The target was an Smr domain-containing protein from the Terrabacteria group.

Target sequence: MRKLIDPFTVMLPHIDLHGETTMTIEYLIDSFIRDNIKLENAKVVIIHGKGSGALKNKTHEILKHNRNVSKYYIDSLNDGQTIVEINLTKL

Starting minibinder sequence: SLEKIRRLKDQLRLLRRVQIAFIEEVEEIERNGEELSEEDRRKIPAWLKQFPEVREKLMRKLRAAEAQQ

All structures and binding outcomes described here were computed, not measured.

## Candidate 1

Modeling suggested that, with Val18Trp and Trp47Asn, the binder lost much of its affinity. Its Val18 had touched target Pro7, Val10 and Met11, while its Trp47 had covered target Leu4 through Phe8. No reliable complex emerged, so crowding at position 18 and lost coverage at 47 both remained possible causes.

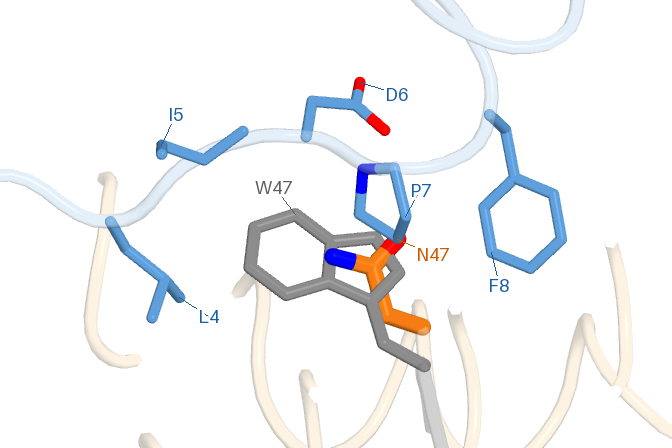
Trp47Asn, with the old side chain in gray, the new one in orange and target Leu4 through Phe8 in blue. Each close-up shows one of several predicted models, with close polar atoms joined by dashes; the text goes by what most predictions agree on, which may be fewer bonds.

## Candidate 2

The replacement Gln50Arg matched the baseline in predicted binding and was not kept. Arginine preserved this second-helix position's contact with target Phe8 and added a salt bridge to target Asp6. Exposed charge pairs often bring little net gain, because both partners must shed water, which may have applied here.

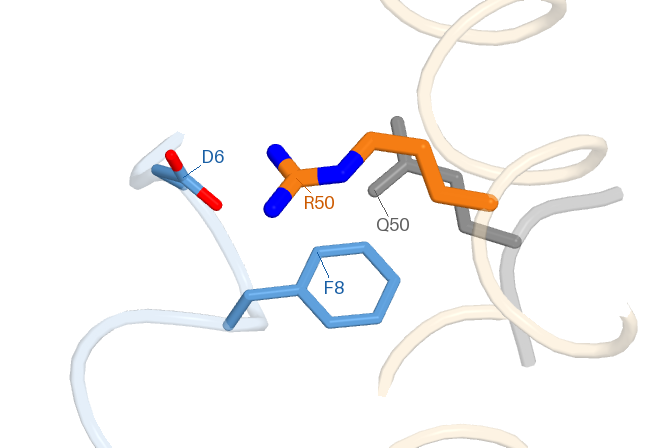
Gln50Arg beside target Asp6 and Phe8.

## Candidate 3

The binder bearing Glu28Asp was expected to hold the target about as well as the baseline, which stayed in place. Either acid in the first helix only grazed target Arg2, so shortening it probably cost little. Contacts of binder Arg7 with target Leu39 and binder Val18 with target Met11 disappeared without evident harm.

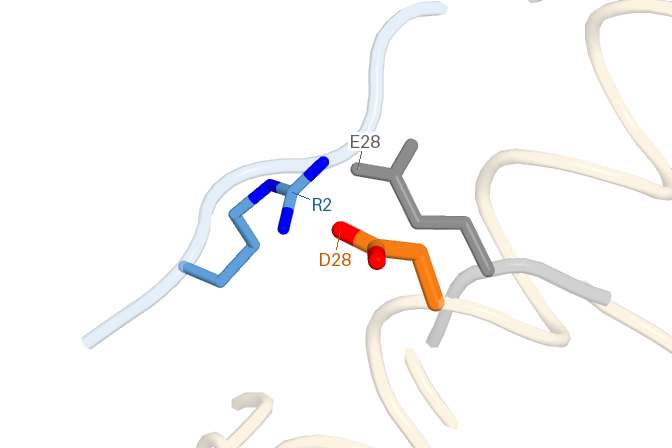
Glu28Asp near target Arg2.

## Candidate 4

Leu14Phe with Glu25Tyr was a large predicted regression. In the first helix, Leu14 had rested against target Met11, while Glu25 had formed a salt bridge with target Arg2 and touched target Leu4. The candidate could not be placed with confidence. Losing the charge and adding aromatic bulk were both plausible causes.

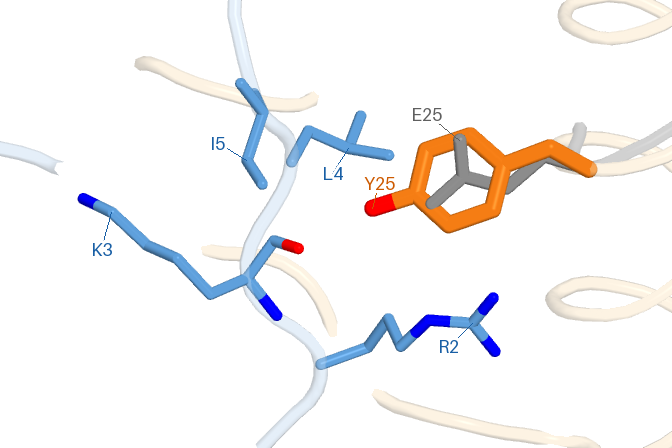
Glu25Tyr, overlaid on the earlier design's pose, with target Arg2 through Ile5.

## Candidate 5

With Gln11Phe and Glu34Asn, the binder was predicted to be looser than the baseline, and its placement became uncertain. First-helix Gln11 had only brushed target Met11, whereas Glu34 in the loop had paired with target Arg2. Neutral asparagine could not reproduce that salt bridge, although the phenylalanine might also have contributed.

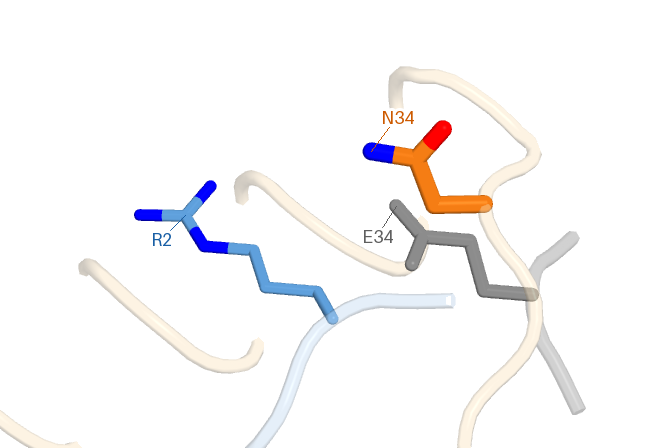
Glu34Asn beside target Arg2.

## Candidate 6

Upon Glu25Gln and Phe51Tyr, modeled affinity fell sharply, and no dependable binding arrangement was found. Glutamine kept the shape of binder Glu25 but removed the charge facing target Arg2. Tyrosine added a hydroxyl to a second-helix ring that had nestled against target Pro7 and Phe8. Either small chemical change could have been responsible.

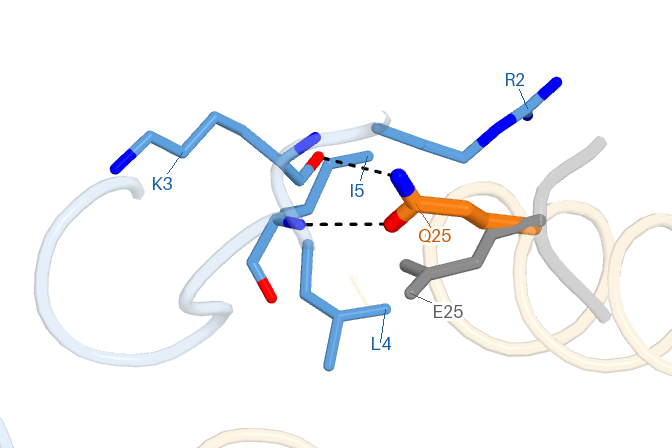
Glu25Gln with target Arg2, Lys3, Leu4 and Ile5.

## Candidate 7

The pair Ile29Val and Asp40Glu stood level with the baseline in the predictions and was not adopted. The smaller valine largely withdrew from target Arg2 and Leu4. Binder Glu40 kept the hydrogen bond to the target Leu4 backbone but no longer packed against that residue. The binder's loop also lost some contact with target Arg2, suggesting that this region tolerated some rearrangement.

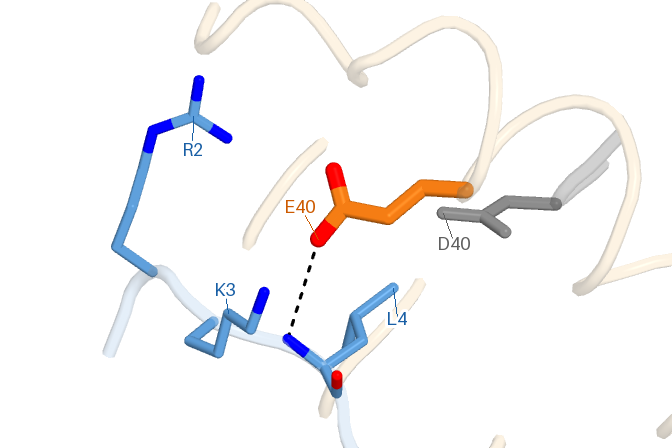
Asp40Glu near target Arg2, Lys3 and Leu4.

## Candidate 8

The binder carrying Lys4Arg and Leu36Ile was computed to bind about as well as the baseline, which remained unchanged. Binder position 4 stayed peripheral, skimming target Leu39 instead of Glu40. In the loop, isoleucine retained contact with target Arg2 but lost target Leu4, a contact that appeared dispensable.

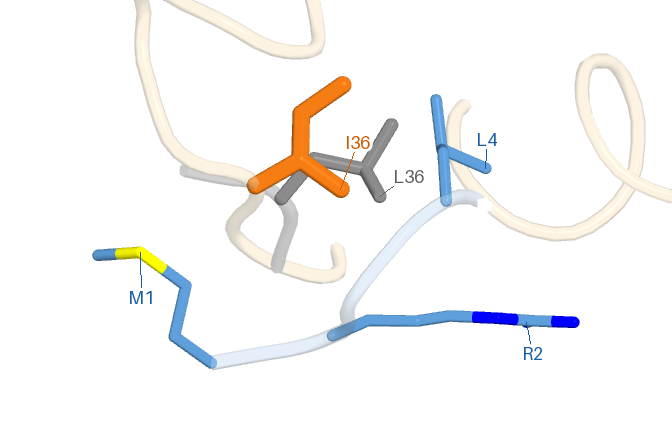
Leu36Ile with target Met1, Arg2 and Leu4.

## Candidate 9

Leu14Ile was a step back in predicted binding. Binder Leu14 had lain against target Met11, and its isomer gave no trustworthy complex. Isoleucine branches closer to the backbone and favors helices less, so this position may have depended on shape as well as hydrophobicity.

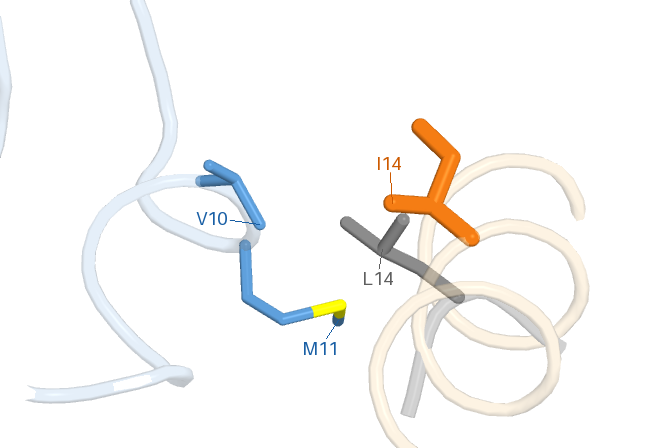
Leu14Ile facing target Val10 and Met11.

## Candidate 10

With Lys61Phe, the binder was predicted to be tighter, and it became the new baseline. The lysine in the second helix had made no stable target contact, whereas phenylalanine settled against target Leu39 and Glu40. Nearby, binder Lys57 gained hydrogen bonds to target Asn41 and the backbone of target Glu40, and binder Arg60 formed a salt bridge with that glutamate.

The ring seemed to anchor this end of the helix, helping its polar neighbors engage. These gains apparently outweighed the contacts lost by binder Arg7 and Val18.

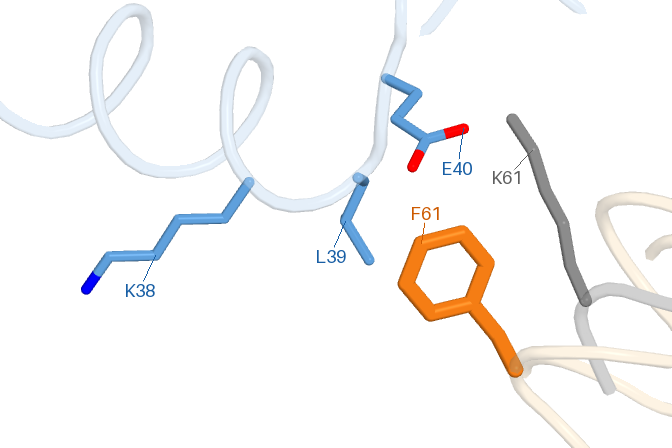
Lys61Phe beside target Lys38, Leu39 and Glu40.

## Candidate 11

Modeling indicated that, upon Lys4Leu and Gln50Arg, the binder gained affinity, and both replacements were carried forward. Binder position 4 had no persistent target contact before or after. Binder Arg50 again paired with target Asp6 while touching Phe8. Because Gln50Arg alone had been neutral on the earlier baseline, the contacts did not establish which replacement helped.

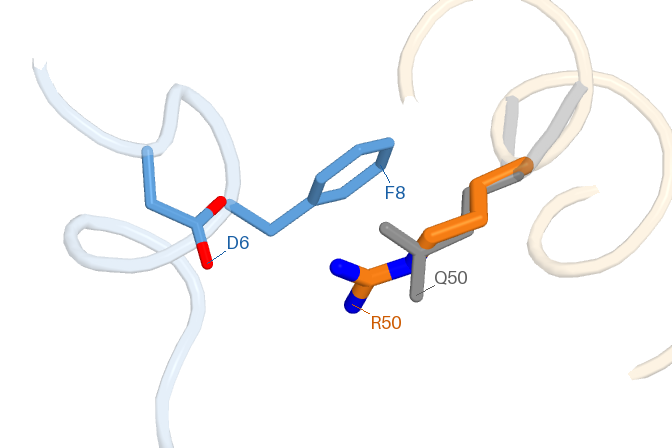
Gln50Arg with target Asp6 and Phe8.

## Candidate 12

Glu25Met fell far short of the baseline in computed binding. Methionine still touched target Leu4, but the salt bridge to target Arg2 was gone, and binder Phe61 lost contact with target Lys38. This single replacement pointed to charge as the main contribution of Glu25, consistent with candidates 4 and 6.

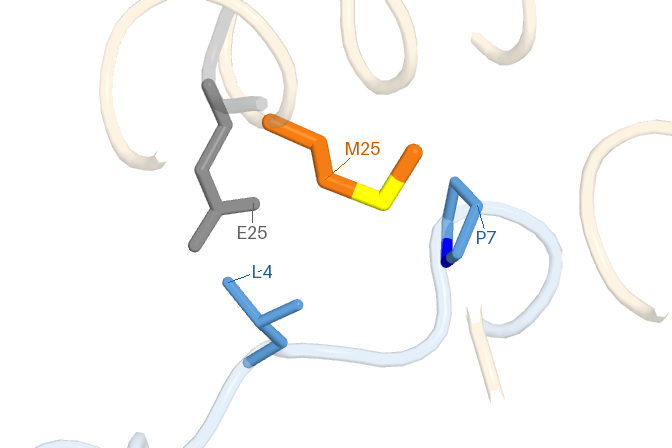
Glu25Met near target Leu4 and Pro7, with the old binder overlaid on the new pose.

## Candidate 13

The binder bearing Leu36Trp and Phe51Val was expected to hold the target less well than the baseline. Tryptophan kept target Leu4 but lost Arg2, which also lost its packing against binder Glu34 and its backbone hydrogen bond with binder Glu35. Valine reached target Phe8 but no longer Pro7. A disturbed loop, thinner hydrophobic packing or both could have explained the decline.

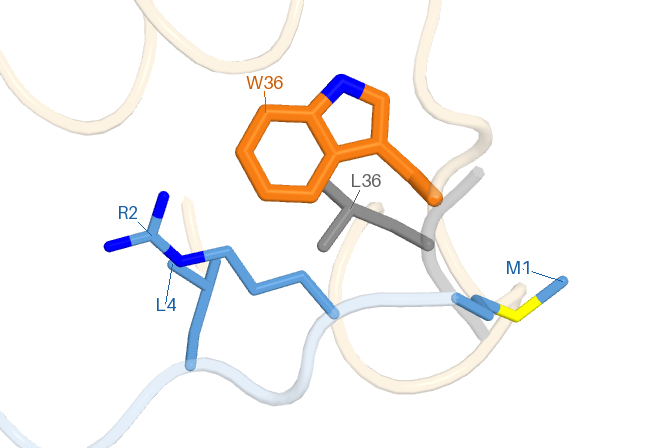
Leu36Trp near target Met1, Arg2 and Leu4.

## Candidate 14

Arg7Tyr with Trp47Asn was a predicted improvement and became the baseline. Binder Arg7 had by then lacked a steady partner, and tyrosine lightly touched target Pro13, Leu39 and Asn41. Asparagine kept only target Pro7 and Phe8 from the stretch that tryptophan had covered.

Elsewhere, binder Leu4 met target Leu39, binder Gln11 hydrogen-bonded to the target Met11 backbone, and binder Leu14 reached target Val10, while some packing on target Leu4 and Phe8 was lost. The first helix may have seated more favorably. Asn47 was tolerated here, which cast suspicion on Val18Trp in candidate 1, though the backgrounds differed.

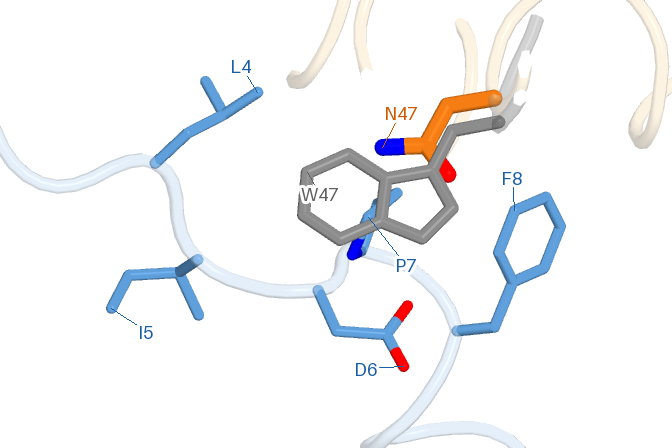
Trp47Asn alongside target Leu4 through Phe8.

## Candidate 15

With Tyr7Asn and Arg60His, modeled binding was looser than the baseline's. Asparagine gave up the tyrosine's light contacts, histidine lost the salt bridge to target Glu40, and binder Leu14 parted from target Val10. This pair alone could not show which loss mattered.

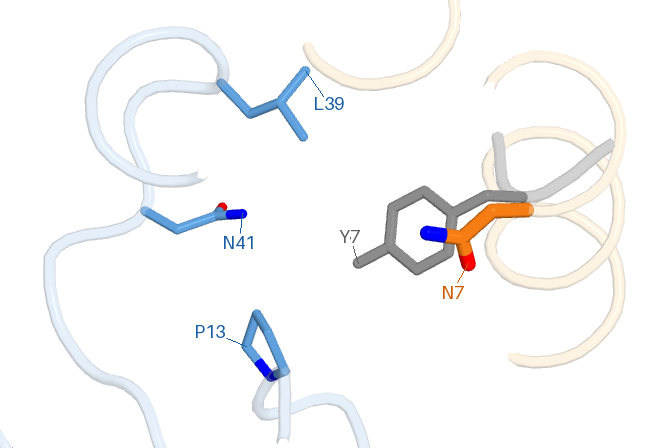
Tyr7Asn with target Pro13, Leu39 and Asn41.

## Candidate 16

Arg60Tyr roughly equaled the baseline in predicted affinity and was not retained. Tyrosine made no lasting target contact, so the salt bridge to target Glu40 vanished at little apparent cost. That made Tyr7Asn the likelier cause of the previous decline, although a penalty specific to histidine remained possible.

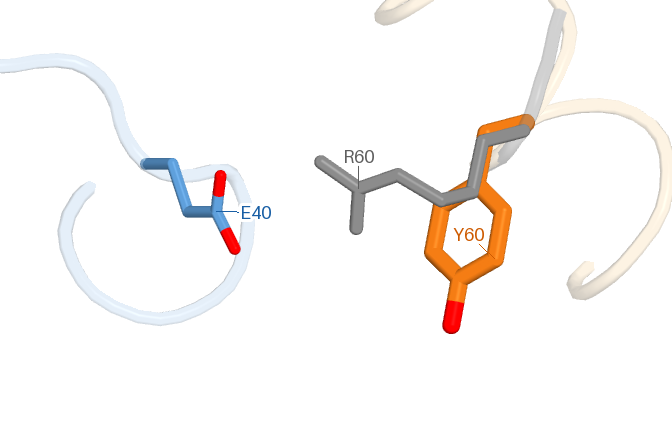
Arg60Tyr near target Glu40.

## Candidate 17

The binder carrying Glu34His and Glu35His was predicted to bind about as well as the baseline, which was kept. His34 still leaned on target Arg2, without the salt bridge. His35 preserved the hydrogen bond to that residue, as suited a bond between two backbones. The loop's charges thus seemed optional, hinting that candidate 5 had suffered from Phe11 or from asparagine itself.

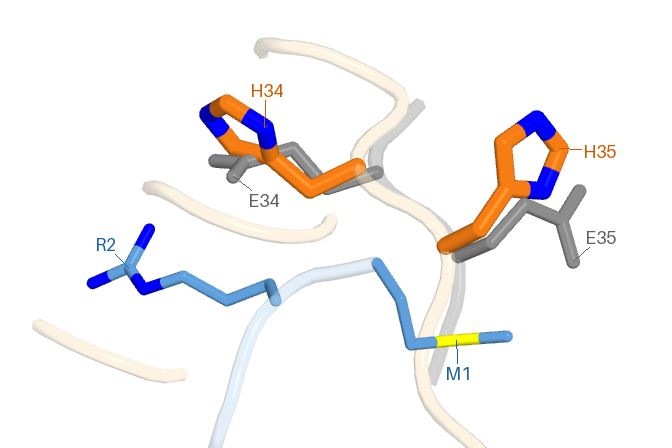
Glu34His and Glu35His beside target Met1 and Arg2.

## Candidate 18

Glu25Leu was a large computed regression from the baseline. Leucine could not maintain the salt bridge to target Arg2, and no convincing complex was obtained. As with tyrosine, glutamine and methionine, the missing negative charge offered the simplest explanation.

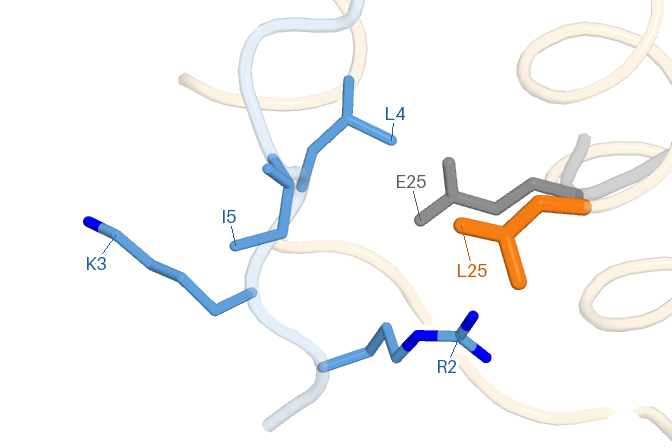
Glu25Leu, overlaid on the earlier design's pose, with target Arg2 through Ile5.

## The resulting design

Candidate 14 was the best overall, with far better predicted binding than the starting design and a confidently modeled interface. It carried Lys4Leu, Arg7Tyr, Trp47Asn, Gln50Arg and Lys61Phe.

Final sequence: SLELIRYLKDQLRLLRRVQIAFIEEVEEIERNGEELSEEDRRKIPANLKRFPEVREKLMRFLRAAEAQQ

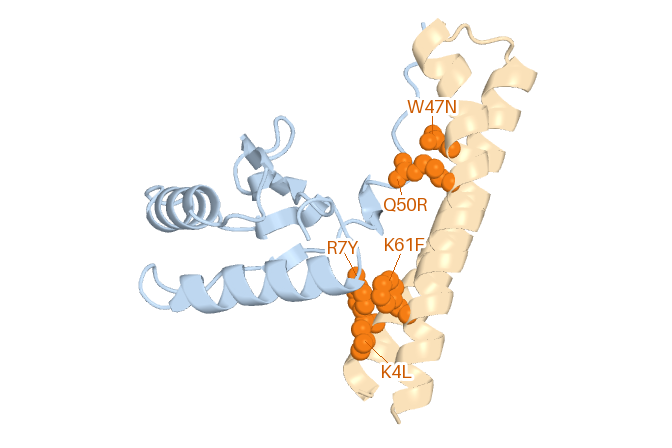
The final complex, with the target in pale blue, the binder in pale orange and side chains that differ from the start as orange spheres.

## What the predictions favored

The clearest preference was for glutamate at binder position 25, paired with target Arg2. Every candidate that removed it fared far worse. Nearby, binder positions 35 and 40 held the target backbone at Arg2 and Leu4 and tolerated histidine and glutamate, respectively. Other salt bridges seemed to matter less, since those from binder positions 34 and 60 could be removed, and the one from Arg50 was absent in the final complex.

Against target Pro7, Phe8, Val10 and Met11, the predictions favored keeping the binder's hydrophobic Leu14, Val18 and Phe51, although only position 14 was tested alone. Position 47 did not require a large ring. Against target Lys38 through Glu40, they favored phenylalanine at binder position 61, the only replacement that helped by itself, accompanied by hydrogen bonds from binder Lys57. Binder Leu4 and Tyr7 bordered the same patch, though each arrived in a pair.

The changes to avoid were neutralizing position 25 and putting isoleucine at 14. With less certainty, the predictions also disfavored bulky aromatics at binder positions 11, 14, 18 and 36, replacements of Phe51, and a small polar residue in place of Tyr7.